Q: What is the target, and where does the binder sit on it?

A: It is a DUF2147 domain-containing protein from Cyanophyceae. The site consists mostly of strands and adjoining loops, with a mixture of hydrophobic, polar and charged side chains.

Q: Here is the target sequence: MKITKYPIAIAISALSIFSTPVIAENVKEYWVGFGKNNSDEKLKLNEKSIRFETMLADHTINNTDGFYNNDDRFPKITVVVFEYSVNNRKRMAYTKSCNAGNLTNKPYWKTYTSVADNWPQYFRVNVKSIASRQMLARVCTLSLPSQ

And here is the starting design, a 70-residue minibinder: SIKEKIIKFQKEYKEELSKKRKYPPVTQKEFEELADEVINIFEKKGKPFTDKNLKKGADAYMEAYLHKDL

Predicted complex (target, then binder):
Amino acid sequence: MKITKYPIAIAISALSIFSTPVIAENVKEYWVGFGKNNSDEKLKLNEKSIRFETMLADHTINNTDGFYNNDDRFPKITVVVFEYSVNNRKRMAYTKSCNAGNLTNKPYWKTYTSVADNWPQYFRVNVKSIASRQMLARVCTLSLPSQ
Amino acid sequence: SIKEKIIKFQKEYKEELSKKRKYPPVTQKEFEELADEVINIFEKKGKPFTDKNLKKGADAYMEAYLHKDL
């Protein structure tokens, strides 16, 4: 069985890779599985992808309030950004459902998808399975500084 | 109408995805709400209501809806 999303080898093109200690390389991906959700879909997390990011508070995408028509920048918020996959289809996501490394009540995340070349949009994803809950809890744990 | 066109694209895309796996039924009200979301974002972003753009938006919102619970 091949570990096709092998984090050690994936960043390099067709060239052979000299690899001695895994920790000595600047690995950009490390995929960890959390099993299947209630629809039998495999969930995996790239544990090297977790970071804080400041973004516009655009949780009102489906809202017609005045924030969309203001020439000023929307208010900025800090969120935890991460990459995950569903049946090996990679998704970038963010969540506001981490508090001091712990999952908040009624947690969710948002996955962005480009609706056209220049139109990224964020869509809500609800935590409805043990697999997705454990994955997001791991995101929250990993969002803490190491040490 | 624009909304009816978006709903047509949504239904076509759901049918296409359903060849690969089974999805819960989507009610007419749900199709209409998703289409309103597409229209709203196009208006907010000032995007042209071309058939190509509407199809891409309809497909993206339908896919997101069908996979909203993990």

How are its variants judged?

A: Each is compared with the template, the best design so far, on which it is built. Every structure and every effect on binding is a computer prediction, not a measurement.

Q: What does Ile41Thr do in the binder's second helix?

A: It is predicted to be tolerated, and the template stays. Ile41 rests against the target's Gln121, while the smaller, more polar threonine only grazes Val115 and Gln121. A new salt bridge from binder Lys45 to target Asp65 may offset the lost packing.

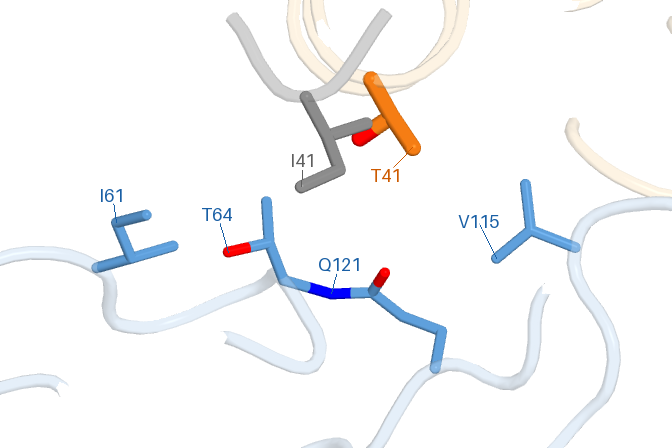
Ile41Thr, with the old side chain in gray, the new one in orange, and target Ile61, Thr64, Val115 and Gln121 in blue. Throughout, dashed lines are the polar contacts of just the one model drawn; the discussion ignores those that don't recur across predictions.

Q: And Glu37Gln, in the same helix?

A: Predicted affinity is about the same, so Glu37 remains. Neither side chain keeps a steady contact with the target, which probably explains why removing the charge matters little.

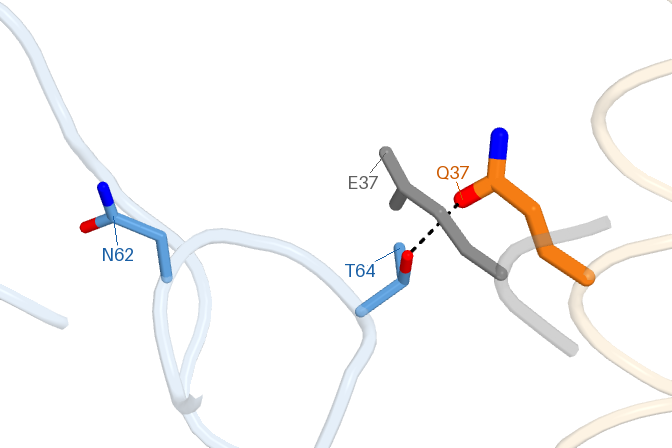
Glu37Gln, shown with target Asn62 and Thr64.

Q: How does Lys44Ile fare, further along that helix?

A: It performs much like the template in silico and is not carried forward. Lysine has no lasting partner on the target, and isoleucine only brushes the target's Tyr68. The binder shifts its pose, with no evident benefit.

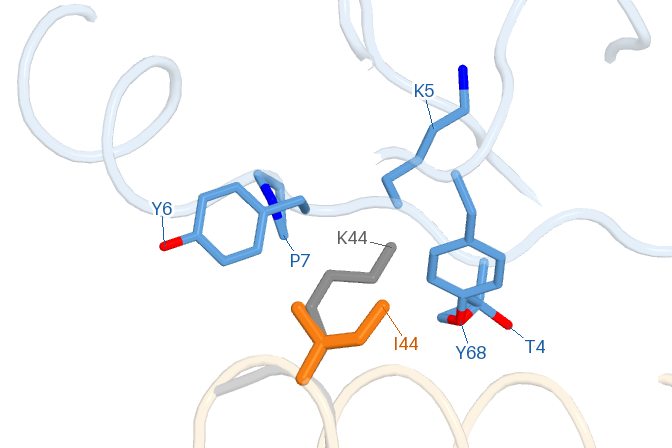
Lys44Ile, with the old binder laid onto the new pose, alongside target Thr4, Lys5, Tyr6, Pro7 and Tyr68.

Q: What about Lys68His, in the binder's C-terminal loop?

A: This variant is predicted to bind worse and is dropped. Lys68 makes a backbone-to-backbone hydrogen bond with the target's Asn126, whereas with histidine the binder cannot be placed reliably. The side chain may influence how the loop presents its backbone.

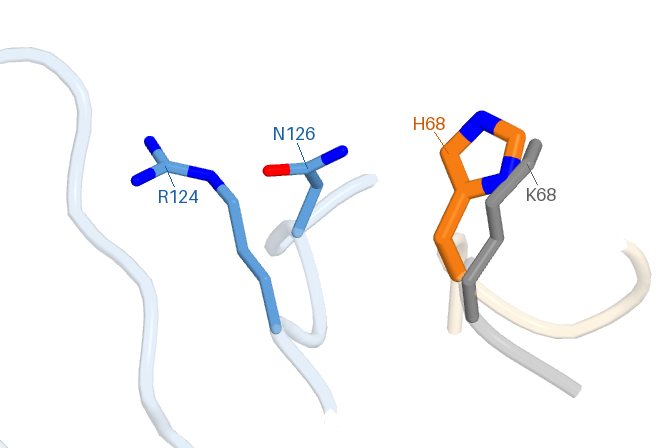
Lys68His, shown with target Arg124 and Asn126.

Q: And Lys68Trp?

A: Predicted affinity is far lower, so lysine stays. The arrangement that includes the backbone bond to target Asn126 again gives way to an uncertain pose. A bulky, rigid ring may not fit where flexible lysine does, or the positive charge may matter.

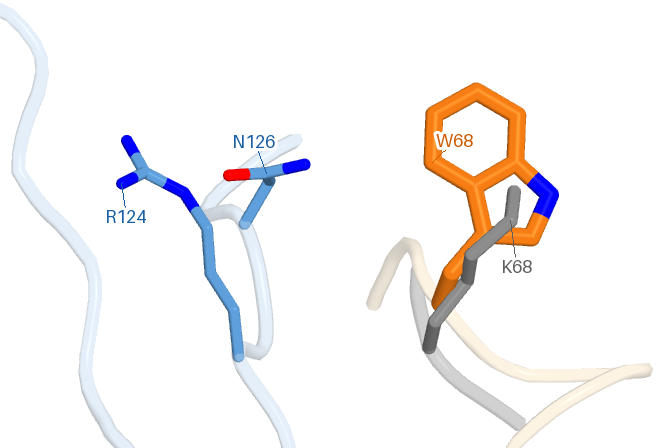
Lys68Trp, shown with target Arg124 and Asn126.

Q: What happens with Arg21Lys, in the loop after the binder's first helix?

A: The mutation is predicted to be tolerated, though it is not adopted. Arg21 lies against the target's Glu41 and forms a salt bridge with it. Lysine keeps the charge but only skims Ser39 and Glu41, suggesting that this template does not depend on the bridge.

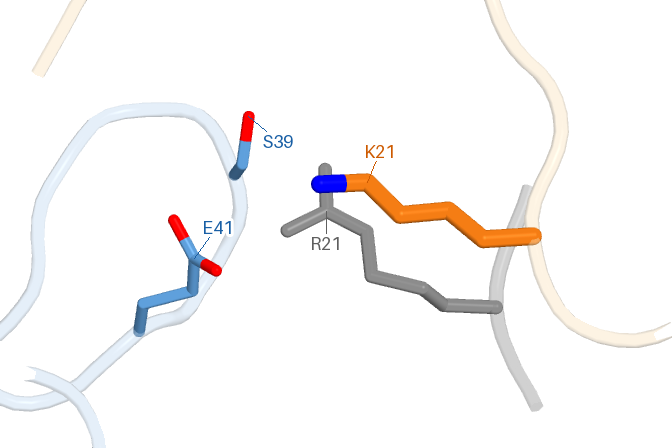
Arg21Lys, shown with target Ser39 and Glu41.

Q: What does Asn40His do in the second helix?

A: It leaves predicted binding essentially unchanged, and the template stands. Neither residue engages the target consistently. Binder Lys44 gains a salt bridge with target Asp58, but no clear advantage follows.

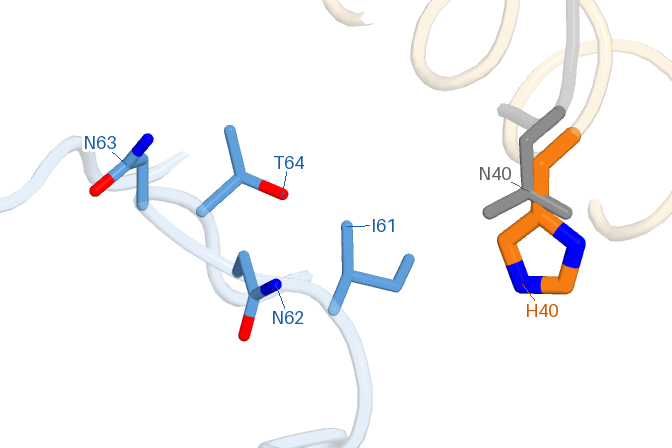
Asn40His, shown with target Ile61, Asn62, Asn63 and Thr64.

Q: And Glu63Gln, in the third helix?

A: The variant is expected to bind about equally well, so Glu63 stays. Glutamate forms a salt bridge with the target's Arg91, which neutral glutamine hardly reaches. That bridge may be worth little, as often happens when water competes for the charges.

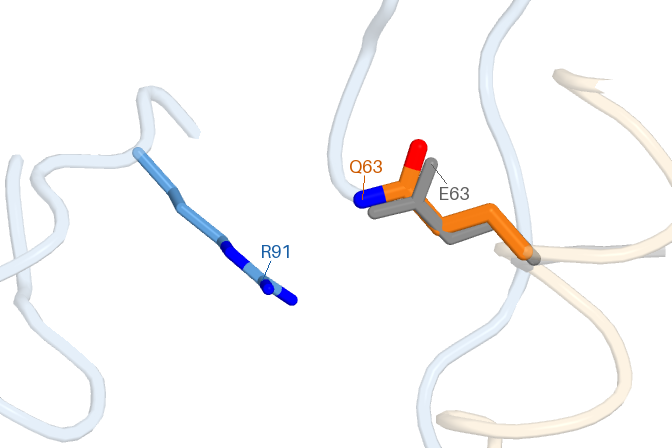
Glu63Gln, shown with target Arg91.

Q: How does Lys68Tyr fare in the terminal loop?

A: It is predicted to be severely damaging and is set aside. No dependable pose replaces the one with the backbone bond to target Asn126. All three replacements introduce a ring and remove most or all of the positive charge, so shape and charge cannot be separated as causes.

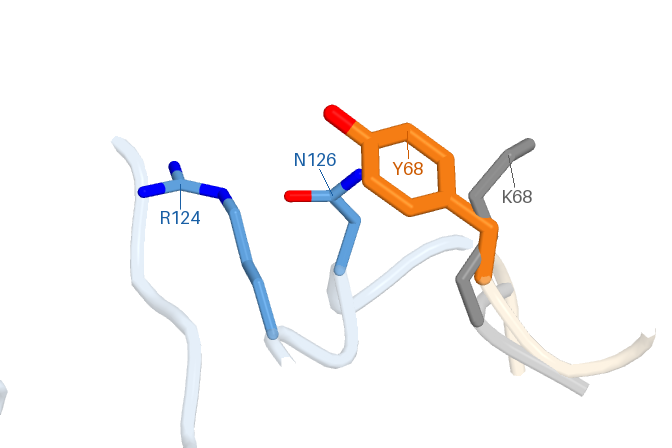
Lys68Tyr, shown with target Arg124 and Asn126.

Q: What about Asp69Asn, next door?

A: This variant is predicted to bind better and becomes the template. Both residues hydrogen-bond to the target's Asn126 and lean on Lys128, so the local contacts do not explain the gain. Changes elsewhere may contribute: binder Arg21 now meets target Asn87, and binder Tyr23 gains packing and a hydrogen bond with target Glu41.

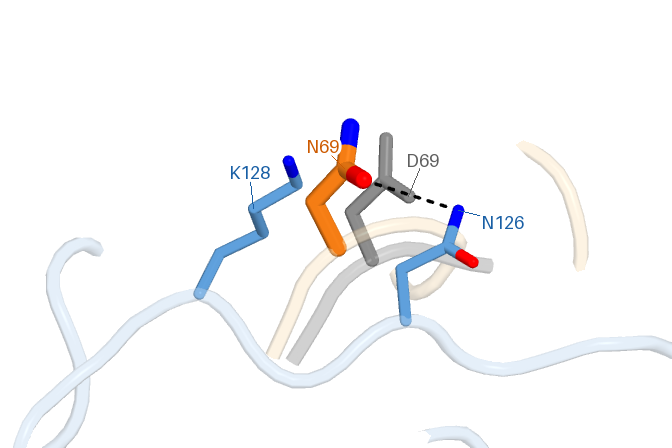
Asp69Asn, shown with target Asn126 and Lys128.

Q: What does Ile41Phe do in the second helix of this template?

A: It underperforms in silico, so Ile41 stays. Here isoleucine touches the target's Trp119, while phenylalanine reaches both Val115 and Trp119, and binder Phe42 gains contact with target Ala116. The added hydrophobic packing looks favorable and does not account for the loss.

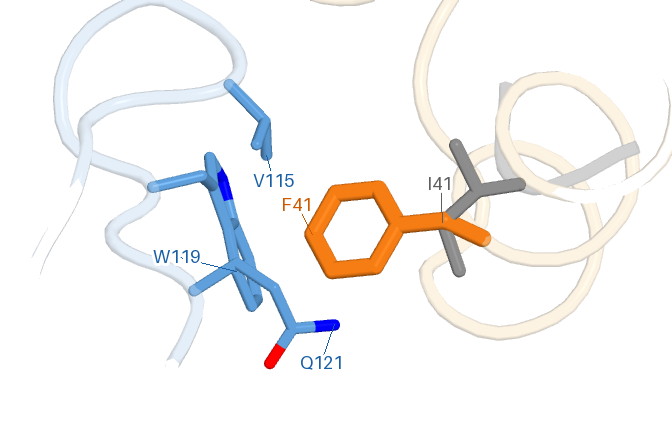
Ile41Phe, shown with target Val115, Trp119 and Gln121.

Q: And Lys47Val, in the loop between the second and third helices?

A: The mutation is predicted to be advantageous and joins the template. Both side chains sit against the target's Trp119, but compact, nonpolar valine may suit that ring better than a long, charged chain. Binder Phe42 also comes into contact with target Val115.

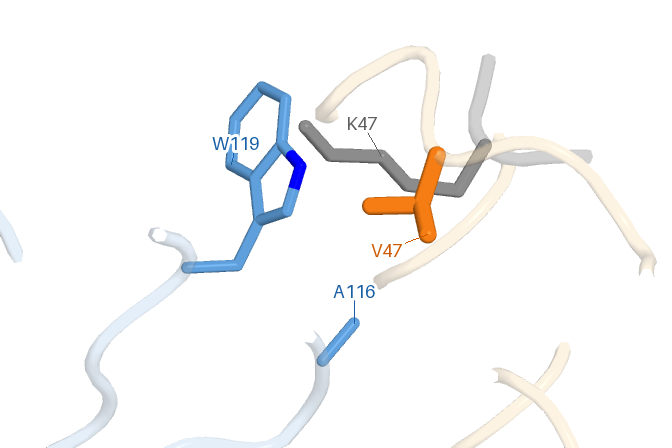
Lys47Val, shown with target Ala116 and Trp119.

Q: How does Lys56Tyr fare in the third helix?

A: This variant is expected to be a weaker binder and is not kept. Lys56 lies along the target's Val115 and Ala116 and forms a salt bridge with Asp117. Tyrosine touches Ala116 and Asp117 but gives up both the bridge and Val115, apparently without enough in return.

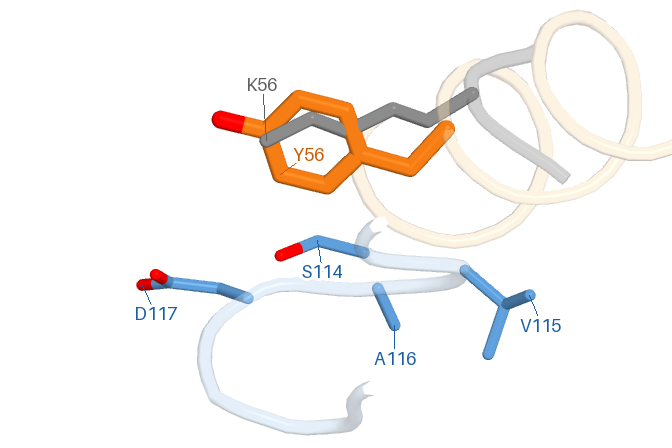
Lys56Tyr, shown with target Ser114, Val115, Ala116 and Asp117.

Q: What about Tyr61Arg, in the same helix?

A: Predicted affinity is lower, and Tyr61 remains. Its ring spans the target's Val115 and Phe123, whereas arginine retains only Phe123. Binder His67 also loses touch with target Val86. A flexible, charged side chain probably covers this hydrophobic patch less well.

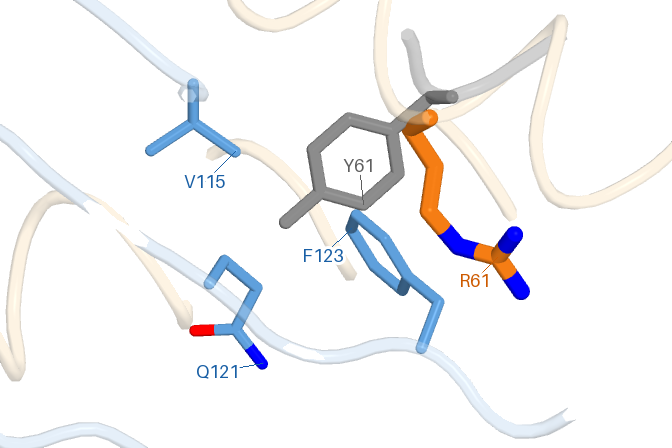
Tyr61Arg, shown with target Val115, Gln121 and Phe123.

Q: And Lys56Gln?

A: It outperforms the template in silico and is carried forward. Glutamine loses the salt bridge to target Asp117, as tyrosine does, but preserves the packing against Val115 and Ala116 and adds a hydrogen bond to the backbone of Ser114. A slender side chain with a polar tip seems to matter more here than charge.

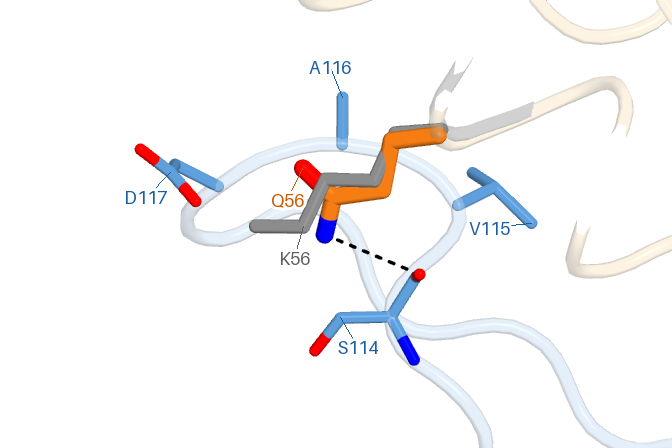
Lys56Gln, shown with target Ser114, Val115, Ala116 and Asp117.

Q: What does Glu63Trp do in the third helix?

A: It is predicted to be tolerated, leaving the template as it is. Glu63 now forms salt bridges with the target's Arg89 and Arg91, and tryptophan instead lies against both arginines and Val86. Packing is lost between binder Tyr23 and target Glu41, and between binder His67 and target Val86, so gains and losses may cancel.

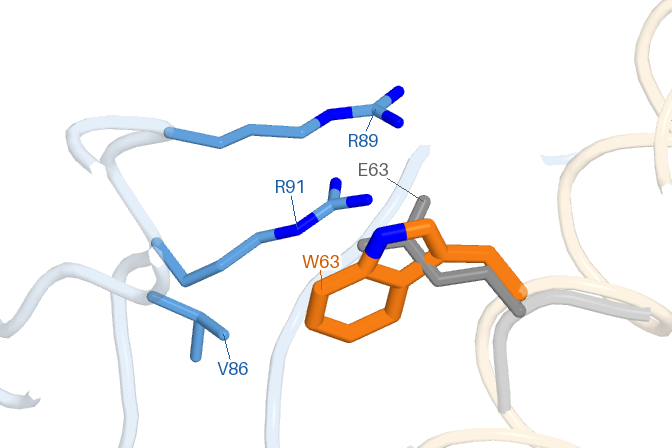
Glu63Trp, shown with target Val86, Arg89 and Arg91.

Q: How does Asn69Val fare in the terminal loop?

A: The variant is predicted to bind worse, so Asn69 stays. Valine still touches the target's Lys128, but its side chain cannot hydrogen-bond to Asn126. That loss seems to outweigh new packing of binder His67 against target Glu41 and a new backbone-to-backbone bond between binder Leu70 and target Ser129.

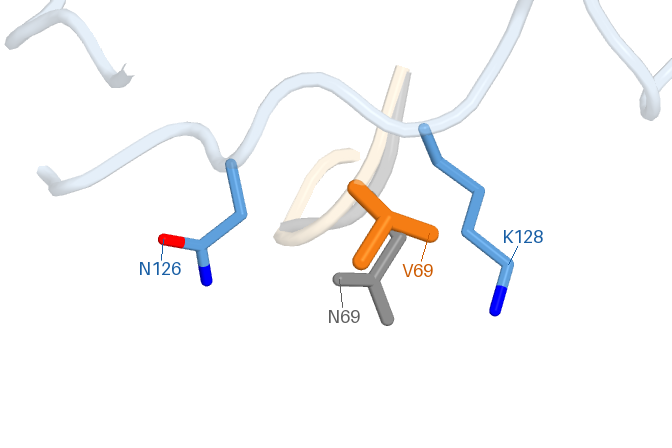
Asn69Val, shown with target Asn126 and Lys128.

Q: And Lys45Phe, in the second helix?

A: Predicted affinity holds level, and Lys45 is retained. Either side chain rests on the target's Trp119. Lysine's hydrocarbon stretch may already supply as much useful packing as a ring does.

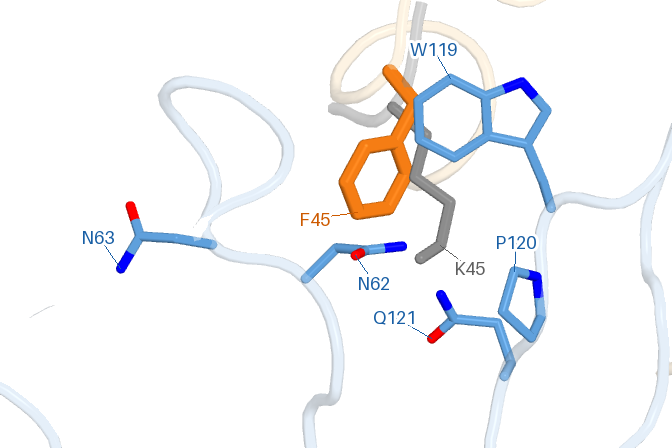
Lys45Phe, shown with target Asn62, Asn63, Trp119, Pro120 and Gln121.

Q: What does Ile41Phe do on the current template?

A: This time the variant is expected to be a stronger binder, and it becomes the template. Ile41 here contacts only the target's Gln121, while phenylalanine spans Val115, Trp119 and Gln121. Target Trp119 also gains a backbone hydrogen bond with binder Lys45 and packing with binder Pro48, although binder Phe42 leaves Val115.

The template differs by Lys47Val+Lys56Gln from the one where this mutation is predicted to be damaging. Those changes may help the ring settle into the patch, but neither can be credited alone.

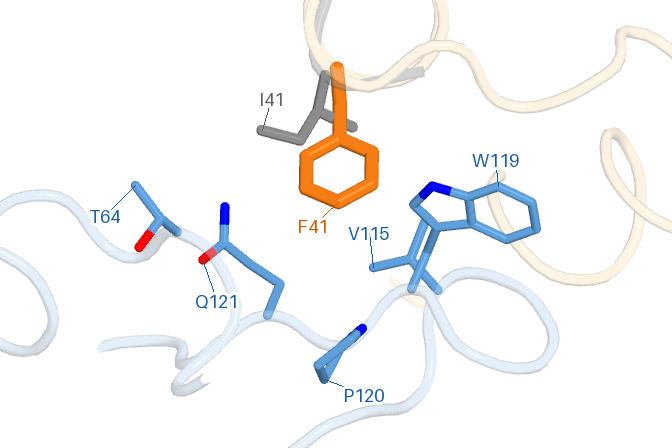
Ile41Phe, shown with target Thr64, Val115, Trp119, Pro120 and Gln121.

Q: Which design ranks best overall?

A: The one carrying Ile41Phe+Lys47Val+Lys56Gln+Asp69Asn. It is predicted to bind far better than the start, with a confidently modelled interface. Its sequence is: SIKEKIIKFQKEYKEELSKKRKYPPVTQKEFEELADEVINFFEKKGVPFTDKNLKQGADAYMEAYLHKNL

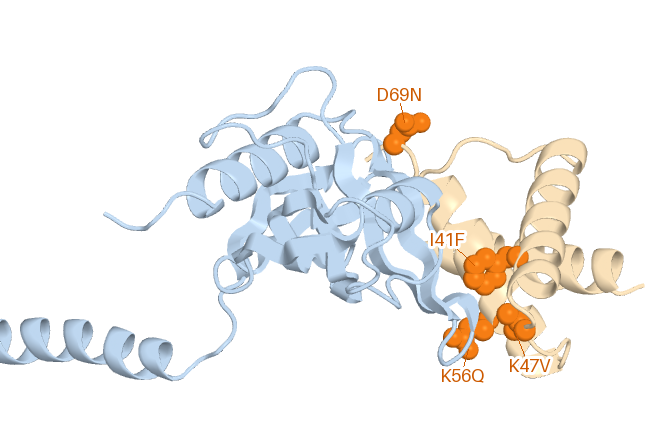
The whole final complex, with the target in pale blue, the binder in pale orange and the side chains that differ from the start as orange spheres.

Q: What does this target want from a binder?

A: The predictions favor nonpolar cover for the target's Val115, Trp119 and Phe123. The binder supplies it with rings at Phe41 and Tyr61, compact Val47, and support from Pro48, Ala60 and Ala64. The benefit of Phe41 depends on the surrounding sequence. Beside this patch, binder position 56 does best with glutamine, which combines packing with a hydrogen bond to the target's backbone.

They also favor a terminal loop held against target Asn126, with lysine at binder position 68 and a hydrogen-bonding side chain, preferably asparagine, at 69. Binder Leu70 adds packing against target Trp109 and Val125, though no variant tests it. The salt bridges from binder positions 21 and 63 appear less important, and positions 37, 40, 44 and 45 tolerate the mutations tried.

On the binder, the predictions argue against aromatic rings at 68, valine at 69, tyrosine at 56 and arginine at 61. Extra contacts alone do not ensure higher predicted affinity, so each mutation is best judged on the template that will carry it.